Student: The target is a DUF6984 family protein from Sphingobacterium daejeonense, possibly just one domain of it: MENRNLNIQEVLFVESLLKDTVEWKKYILQLRTAKIIDLNVKYCLRFLLQEYNYNDIETFGSNMLQKQVIDLDSVPVLISLDLDRNGNLYELDVWKSDFSDISINIFDTKVVVVNRH

The starting design is a 68-residue minibinder: MSREIREVLRAILEVIQEYLGNLVIFLRDFPQEYGGDLDDEERRRFYEAMDRVIQLGHDVYKAHRALQ

Structure prediction before any mutation:
């Protein structure tokens, strides 16, 4: 099945990223009613917003934020939250900067995410 | 674009990712392992280069995902 609900760890993680944004209330509401399109990529979430039925939800608009966490091998893991062309939640991207497998559990509540620059 | 061409392009981007990843590790490690004589400015340049490689990797990551 390609569409699923977010689990609680995913919701808490994305909400923790959104808290510092200007329109956080809008995004939190979108998040809590969204489904996930499964990309078969660990930690990456493509949002299907409740009222969306557009090809536009597959179209990247802009990067809203980029943060990082340092993996156990000291390699940065990049965390990006993107918006579609309408300015609505589009995708959480998580990738390790050396493109190797991520060792830490990114959605663990003890993981400290910091701004990049 | 045909499925076969898409798969070839994804494979090429994966090779590029491997090279960029190796470069990130080199730029992180060299100042720590061999840079005892580097001054602070020289060390900073290595980490600035690493950050630029990471930003290029972001673009490659996006391109690779777009070809899924």
């Amino acid at each position: 099945m390609e569409n699923r609900n977010l689990n609680i760890q995913e919701v808490l993680f994305v909400e923790s990223l959104l808290k510092d944004t200007v329109e956080w209330k809008k995004y939190i509401l979108q998040l809590r009613t969204a489904k996930i399109i499964d990309l078969n990529v660990k930690y990456c979430l493509r949002f299907l917003l409740q009222e969306y039925n557009y090809n536009d939800i597959e179209t990247f608009g802009s990067n809203m934020l980029q943060k990082q966490v340092i993996d156990l091998d000291s390699v940065p893991v990049l965390i990006s939250l993107d918006l579609d062309r309408n300015g609505n939640l589009y995708e959480l991207d998580v990738w390790k900067s050396d493109f190797s497998d991520i060792s830490i559990n990114i959605f663990d509540t003890k993981v400290v995410v910091v701004n990049r620059h | 674009m045909s499925r076969e061409i898409r798969e070839v392009l994804r494979a090429i981007l994966e090779v590029i990712q491997e090279y960029l990843g190796n470069l990130v590790i080199f730029l992180r490690d060299f100042p720590q392992e061999y840079g005892g004589d580097l001054d602070d400015e020289e060390r900073r340049r290595f980490y600035e280069a690493m950050d630029r490689v990471i930003q290029l990797g972001h673009d490659v990551y996006k391109a690779h995902r777009a070809l899924q």

How does it sit?

Tutor: It lays two helices against a face made mostly of strands. On the first helix, Q17 touches target F99, I25 rests against target V75 and D98, and R28 hydrogen-bonds to the target backbone at D73 and S74. On the second, I54 meets target L78 and S97, H58 and Y61 lean on target W95, and Q55 and H58 hydrogen-bond to target Q66. Salt bridges join D51 to target R116, K62 to target D82 and D93, and R65 to target E91 and D93, though R65 also lies near the positively charged target R46. All structures and outcomes here are predictions, with no measured affinities behind them.

Student: What happens with D51L+R65Y?

Tutor: The variant ranks far worse than the start, which remains the parent. Neither leucine nor tyrosine can form the salt bridges that D51 makes with target R116 and R65 with target E91 and D93. No reliable pose emerges, and either substitution could be responsible.

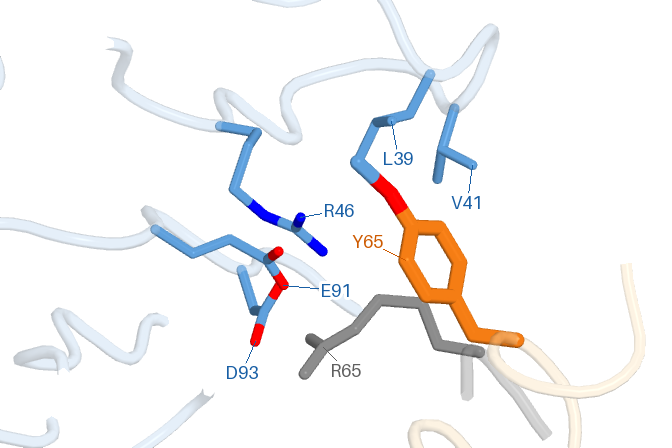
R65Y beside target L39, V41, R46, E91 and D93, with the old side chain gray, the new one orange and target residues blue. Dashes in these pictures mark polar contacts in a single prediction; the text goes by what most predictions agree on, which may be fewer bonds.

Student: And D51Y+Y61F?

Tutor: This is predicted to improve binding and becomes the parent. Y51 lies against target R116 in place of the salt bridge. F61 keeps the contact with target W95 and trades target D93 for V41 and C44, nonpolar neighbors that plausibly suit a ring without a hydroxyl. Binder H58 also moves its hydrogen bond from target Q66 to D93.

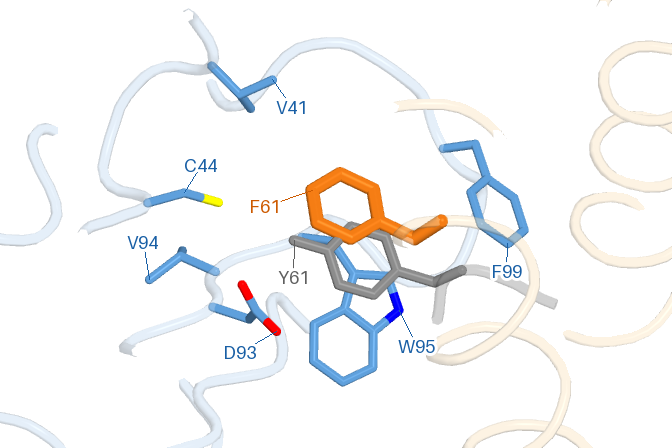
Y61F among target V41, C44, D93, W95 and F99.

Student: How does H58K+R65N fare?

Tutor: The calculation strongly disfavors it and cannot place the binder with confidence. Lysine lacks the flat ring that H58 sets against target W95, while asparagine is too short and uncharged to replace the bridges from R65 to target E91 and D93. Both losses may matter.

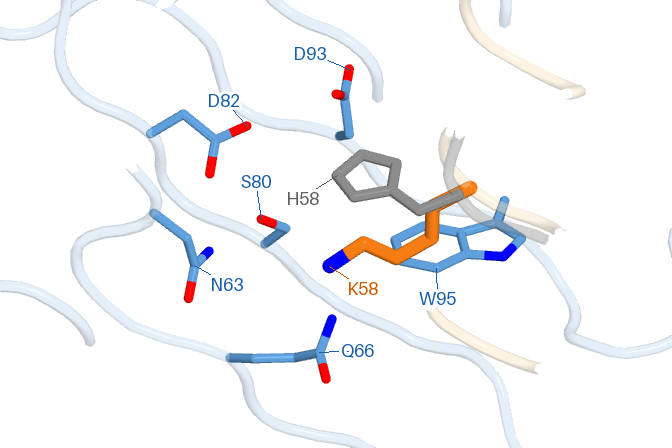
H58K laid onto the parent's pose, near target Q66, D82, D93 and W95.

Student: What about Q32L+F46K+Y51D?

Tutor: It ranks better, so all three substitutions are carried forward. D51 regains its salt bridge with target R116, and binder I54 now reaches target W95. Binder positions 32 and 46 have no lasting target contact before or after. The restored charge pair is an appealing explanation, but the other substitutions could act through the binder's own fold.

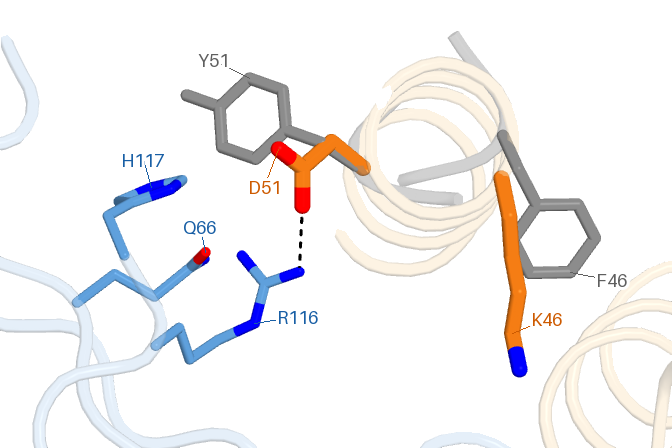
Y51D and F46K, with target Q66, R116 and H117.

Student: Does Q17M+P31L+Q68N change anything?

Tutor: It is expected to reduce affinity, and the parent stays. M17 touches target F99 as glutamine does, binder position 31 remains clear of the target, and N68 gives up a faint contact with the target's L39–V41 loop. These contacts explain little, though removing a proline might loosen the binder's loop.

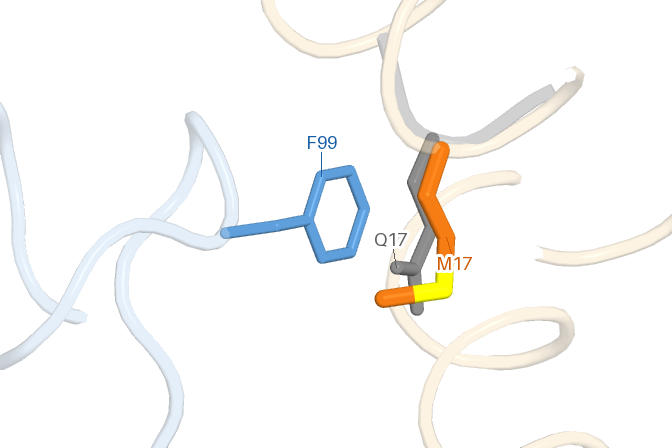
Q17M next to target F99.

Student: Suppose Q17M comes with I25L instead, as Q17M+I25L?

Tutor: The ranking is essentially unchanged, and the parent is kept. M17 still meets target F99, and L25, the same size as isoleucine, still covers target V75 and D98. Methionine seems tolerable at 17, which shifts suspicion for the previous result toward P31L or Q68N.

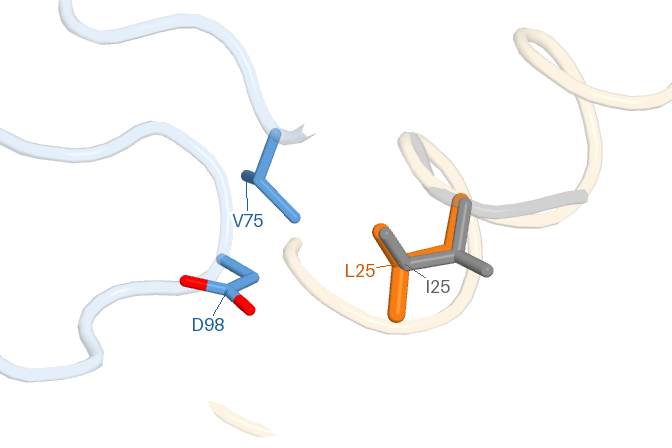
I25L against target V75 and D98.

Student: What does Q17E+L20Q+D51A do?

Tutor: It is predicted to impair binding severely, with no trustworthy pose. Alanine cannot bridge to target R116. Meanwhile, a charge at 17 and a polar group at 20 arrive where the parent touches or grazes target F99, so both the charge pairing and the surroundings of that ring may suffer.

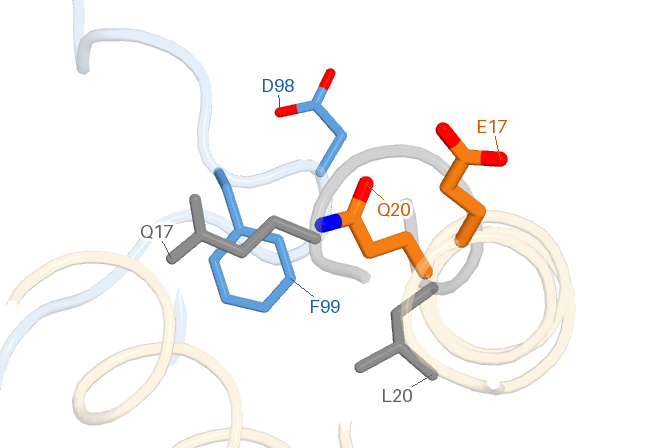
L20Q and Q17E near target D98 and F99.

Student: And I25V+R28L+I54R?

Tutor: That ranks far below the parent, and its placement is uncertain. Valine offers less surface to target V75, and leucine cannot supply the hydrogen bonds from R28 to the target backbone. R54 would also put a positive charge where isoleucine nestles against target L78, W95 and the likewise positive R116.

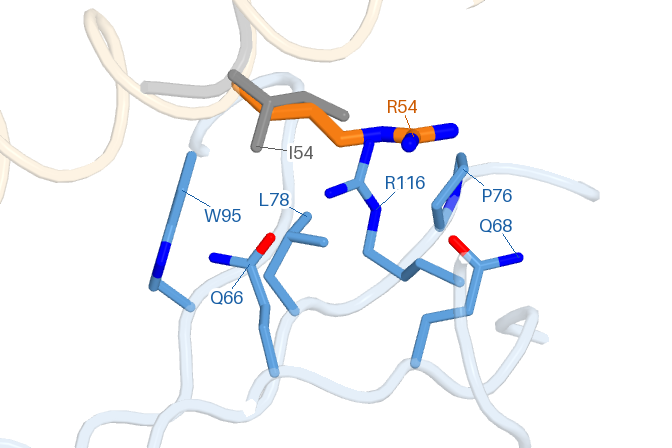
I54R laid onto the parent's pose, near target L78, W95 and R116.

Student: How about R28Y+I54W+G57M?

Tutor: The modelled interface deteriorates sharply. W54 spreads over target Q66, S80, W95 and R116, while M57, replacing a glycine that only skims the target, takes over target L78 and reaches S97. Y28, however, loses the backbone hydrogen bonds at target D73 and S74. The added bulk may fit poorly, or fail to repay that loss.

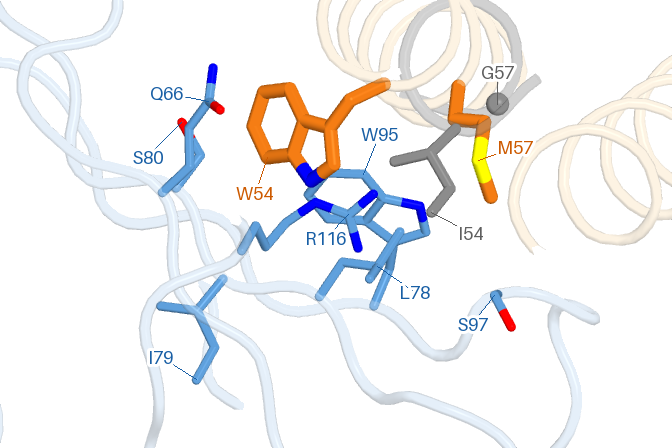
I54W and G57M with target Q66, L78, S80, W95, S97 and R116.

Student: Where does Q17E+D51E+F61I land?

Tutor: It ranks worse. E17 keeps target F99, and E51 keeps the bridge to target R116. I61 holds target D93 and W95 and gains F99, but lets go of V41 and C44, and binder H58 loses its hydrogen bond to target D93. A branched side chain may fill this site less well than a ring.

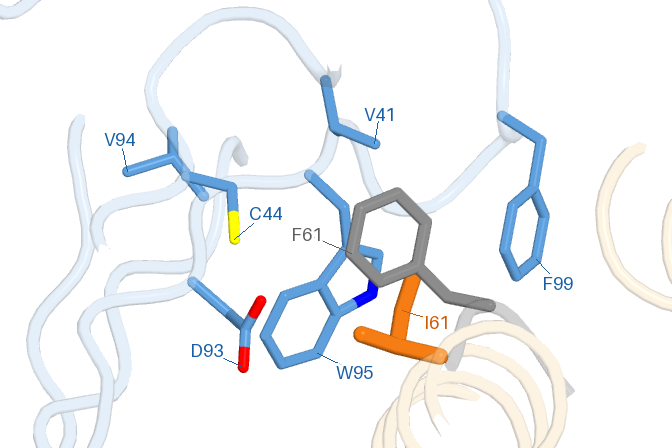
F61I among target V41, C44, D93, W95 and F99.

Student: What is the outcome for R28A+R65M?

Tutor: It is heavily disfavored by the calculation. A28 loses its hold on the target backbone. M65 preserves arginine's contacts with target L39 and V41, adds C44 and removes the like charge near target R46, but forfeits the bridges to target E91 and D93. Extra nonpolar contact apparently cannot make up for the combined polar losses.

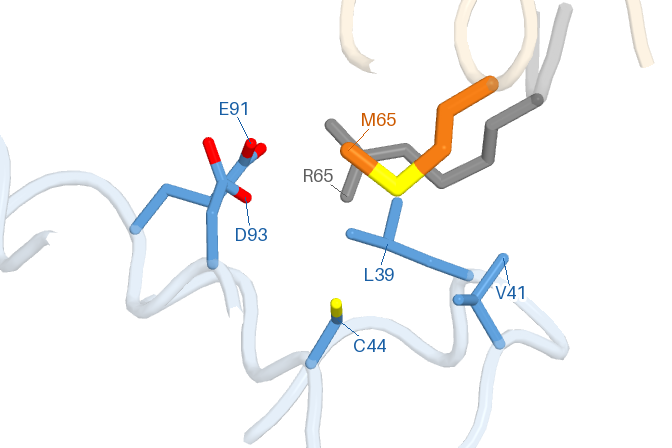
R65M beside target L39, V41, C44, E91 and D93.

Student: And L20M+I54V+F61R?

Tutor: A large drop in affinity is expected. M20 slips away from target F99, and the smaller V54 retains only target L78. R61 stays on target W95 and forms a salt bridge with D93, but leaves V41 and C44, while binder H58 loses its hydrogen bond to target D93. The new charge pair may simply displace a useful interaction.

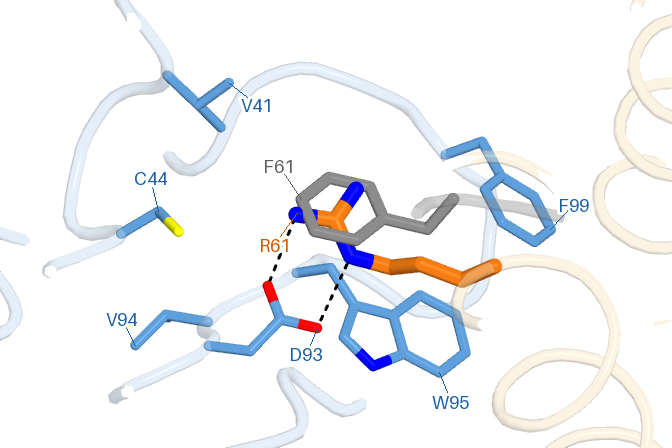
F61R with target V41, C44, D93, W95 and F99.

Student: What comes of I16L+E18D?

Tutor: The calculation is indifferent, so the parent stands. Neither position has a persistent target contact, and both substitutions conserve the side chain's character, nonpolar at 16 and acidic at 18.

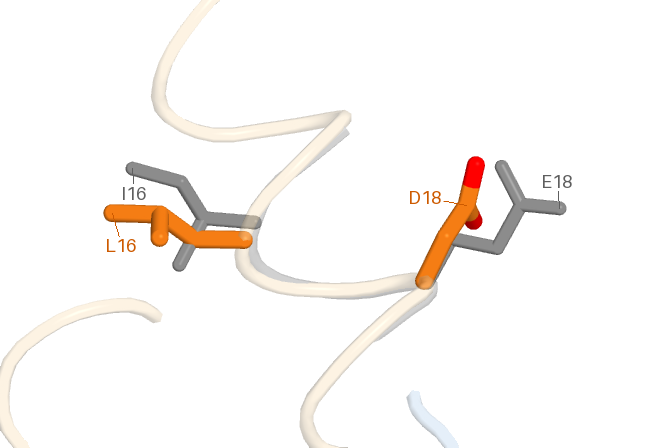
I16L and E18D, with no target residue close enough to be drawn.

Student: How does I54W+G57I+Q68W do?

Tutor: It ranks much worse and yields no dependable pose. All three side chains grow: at 54, already in contact with target L78, W95 and R116; at 57, close to target W95 and F99; and at 68, by the target's L39–V41 loop. Crowding is plausible, and would fit the earlier enlargement of 54 and 57.

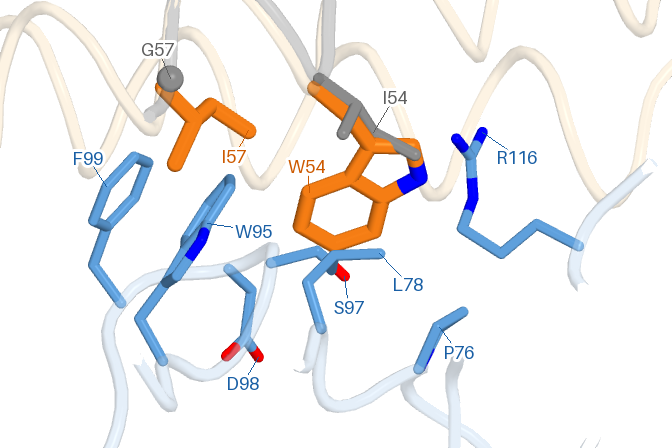
I54W and G57I laid onto the parent's pose, near target L78, W95, S97, F99 and R116.

Student: What about Q17F+H58I?

Tutor: The variant is strongly disfavored, with no convincing placement. F17 brings a bulky ring toward target F99, and I58 cannot hydrogen-bond to target D93. Both replacements of H58 have now come with an uncertain pose, which suggests histidine matters, although neither appears alone.

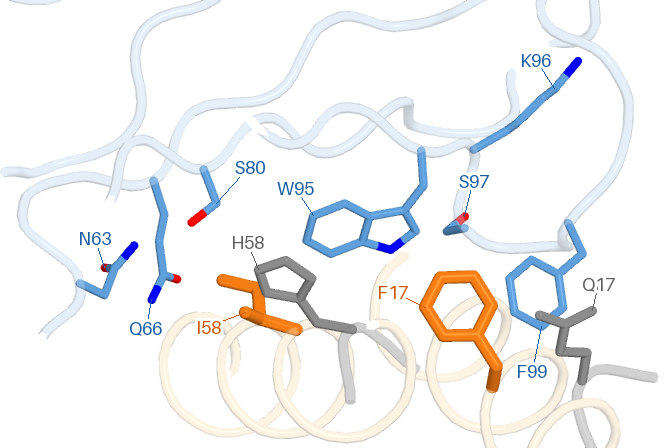
H58I and Q17F with target Q66, S80, W95 and F99.

Student: And F61D+K62A+R65E?

Tutor: It is predicted to impair binding greatly, and again the pose is unresolved. D61 removes the ring from target V41, C44 and W95. A62 drops a positive charge lying loosely near target D82, E91 and D93, and E65 reverses the charge that pairs with the last two. Acid facing acid probably repels.

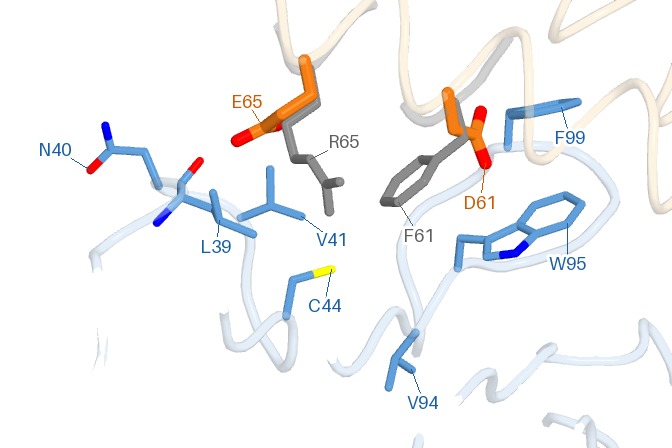
F61D and R65E laid onto the parent's pose, near target L39, V41, C44 and W95.

Student: What happens with Y34H+F61L+Q68N?

Tutor: The modelled interface deteriorates badly. L61 keeps only target W95, and binder R65 loses target L39 and V41. N68 withdraws from that same loop, while binder position 34 stays away from the target. Losing the ring at 61 is a likely contributor, though Y34H could disturb the fold.

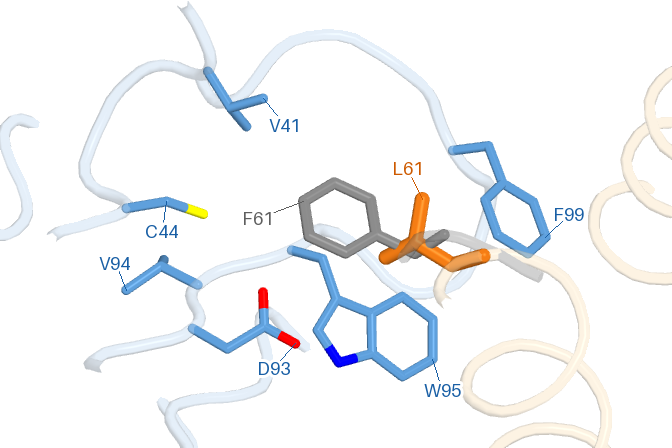
F61L with target V41, C44, D93, W95 and F99.

Student: How does S2T+Q17E+Q68N compare?

Tutor: It ranks about level with the parent and is not adopted. T2, like serine, makes no regular target contact, E17 stays on target F99, and N68 loses only a glancing touch. Q17E and Q68N thus look tolerable, pointing toward their companions in earlier variants, including P31L.

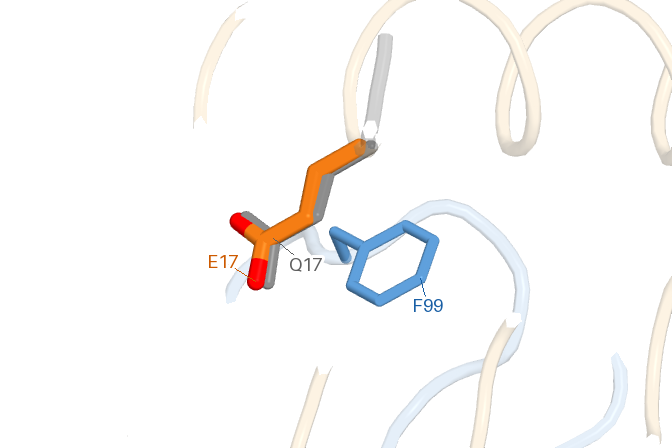
Q17E beside target F99.

Student: And G57E+F61L+R65I?

Tutor: This ranks worse than the parent. Unlike glycine, E57 hydrogen-bonds to target W95 and presses against S97 and F99. But L61 loses target V41 and C44, and I65 retains only target L39. Binder K62 picks up bridges to target D82 and E91, which may partly offset those lost from R65.

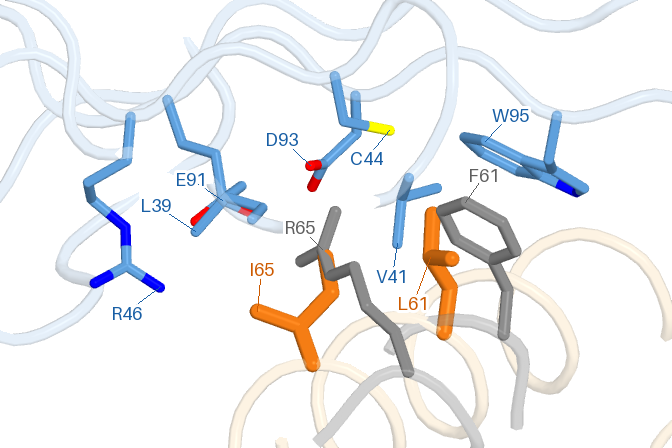
F61L and R65I with target L39, V41, C44, R46, E91, D93 and W95.

Student: Which design comes out best overall?

Tutor: The parent carrying Q32L+F46K+Y61F, with D51 restored. It ranks far better than the start, and its interface is predicted with confidence.

Its sequence is: MSREIREVLRAILEVIQEYLGNLVIFLRDFPLEYGGDLDDEERRRKYEAMDRVIQLGHDVFKAHRALQ

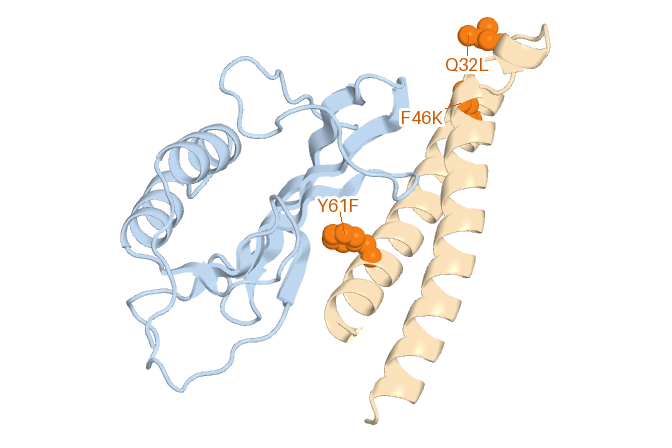
The whole final complex, target pale blue and binder pale orange, with side chains that differ from the start as orange spheres.

Student: So what does this target want from a binder?

Tutor: The predictions favor a nonpolar center around target W95, bordered by well-placed polar groups. On the binder's second helix, that means phenylalanine at 61 to reach target V41 and C44, histidine at 58 to cover target W95 and hydrogen-bond to D93, and isoleucine at 54 against target L78. Arginine suits 65, pairing with target E91 and D93. Aspartate at 51 complements target R116, though tyrosine also appears there in an improved variant.

On the first helix, they favor arginine at 28 for the target backbone at D73 and S74, and isoleucine or leucine at 25 against target V75, with binder V24 resting on target S97. Position 17 accepts glutamine, methionine or glutamate beside target F99.

They argue against acids facing target E91 and D93, aliphatic or charged replacements for F61, giving up R28, H58 or R65, and enlarging 54 and 57 together. Because every variant combines substitutions, these preferences are inferences from recurring patterns.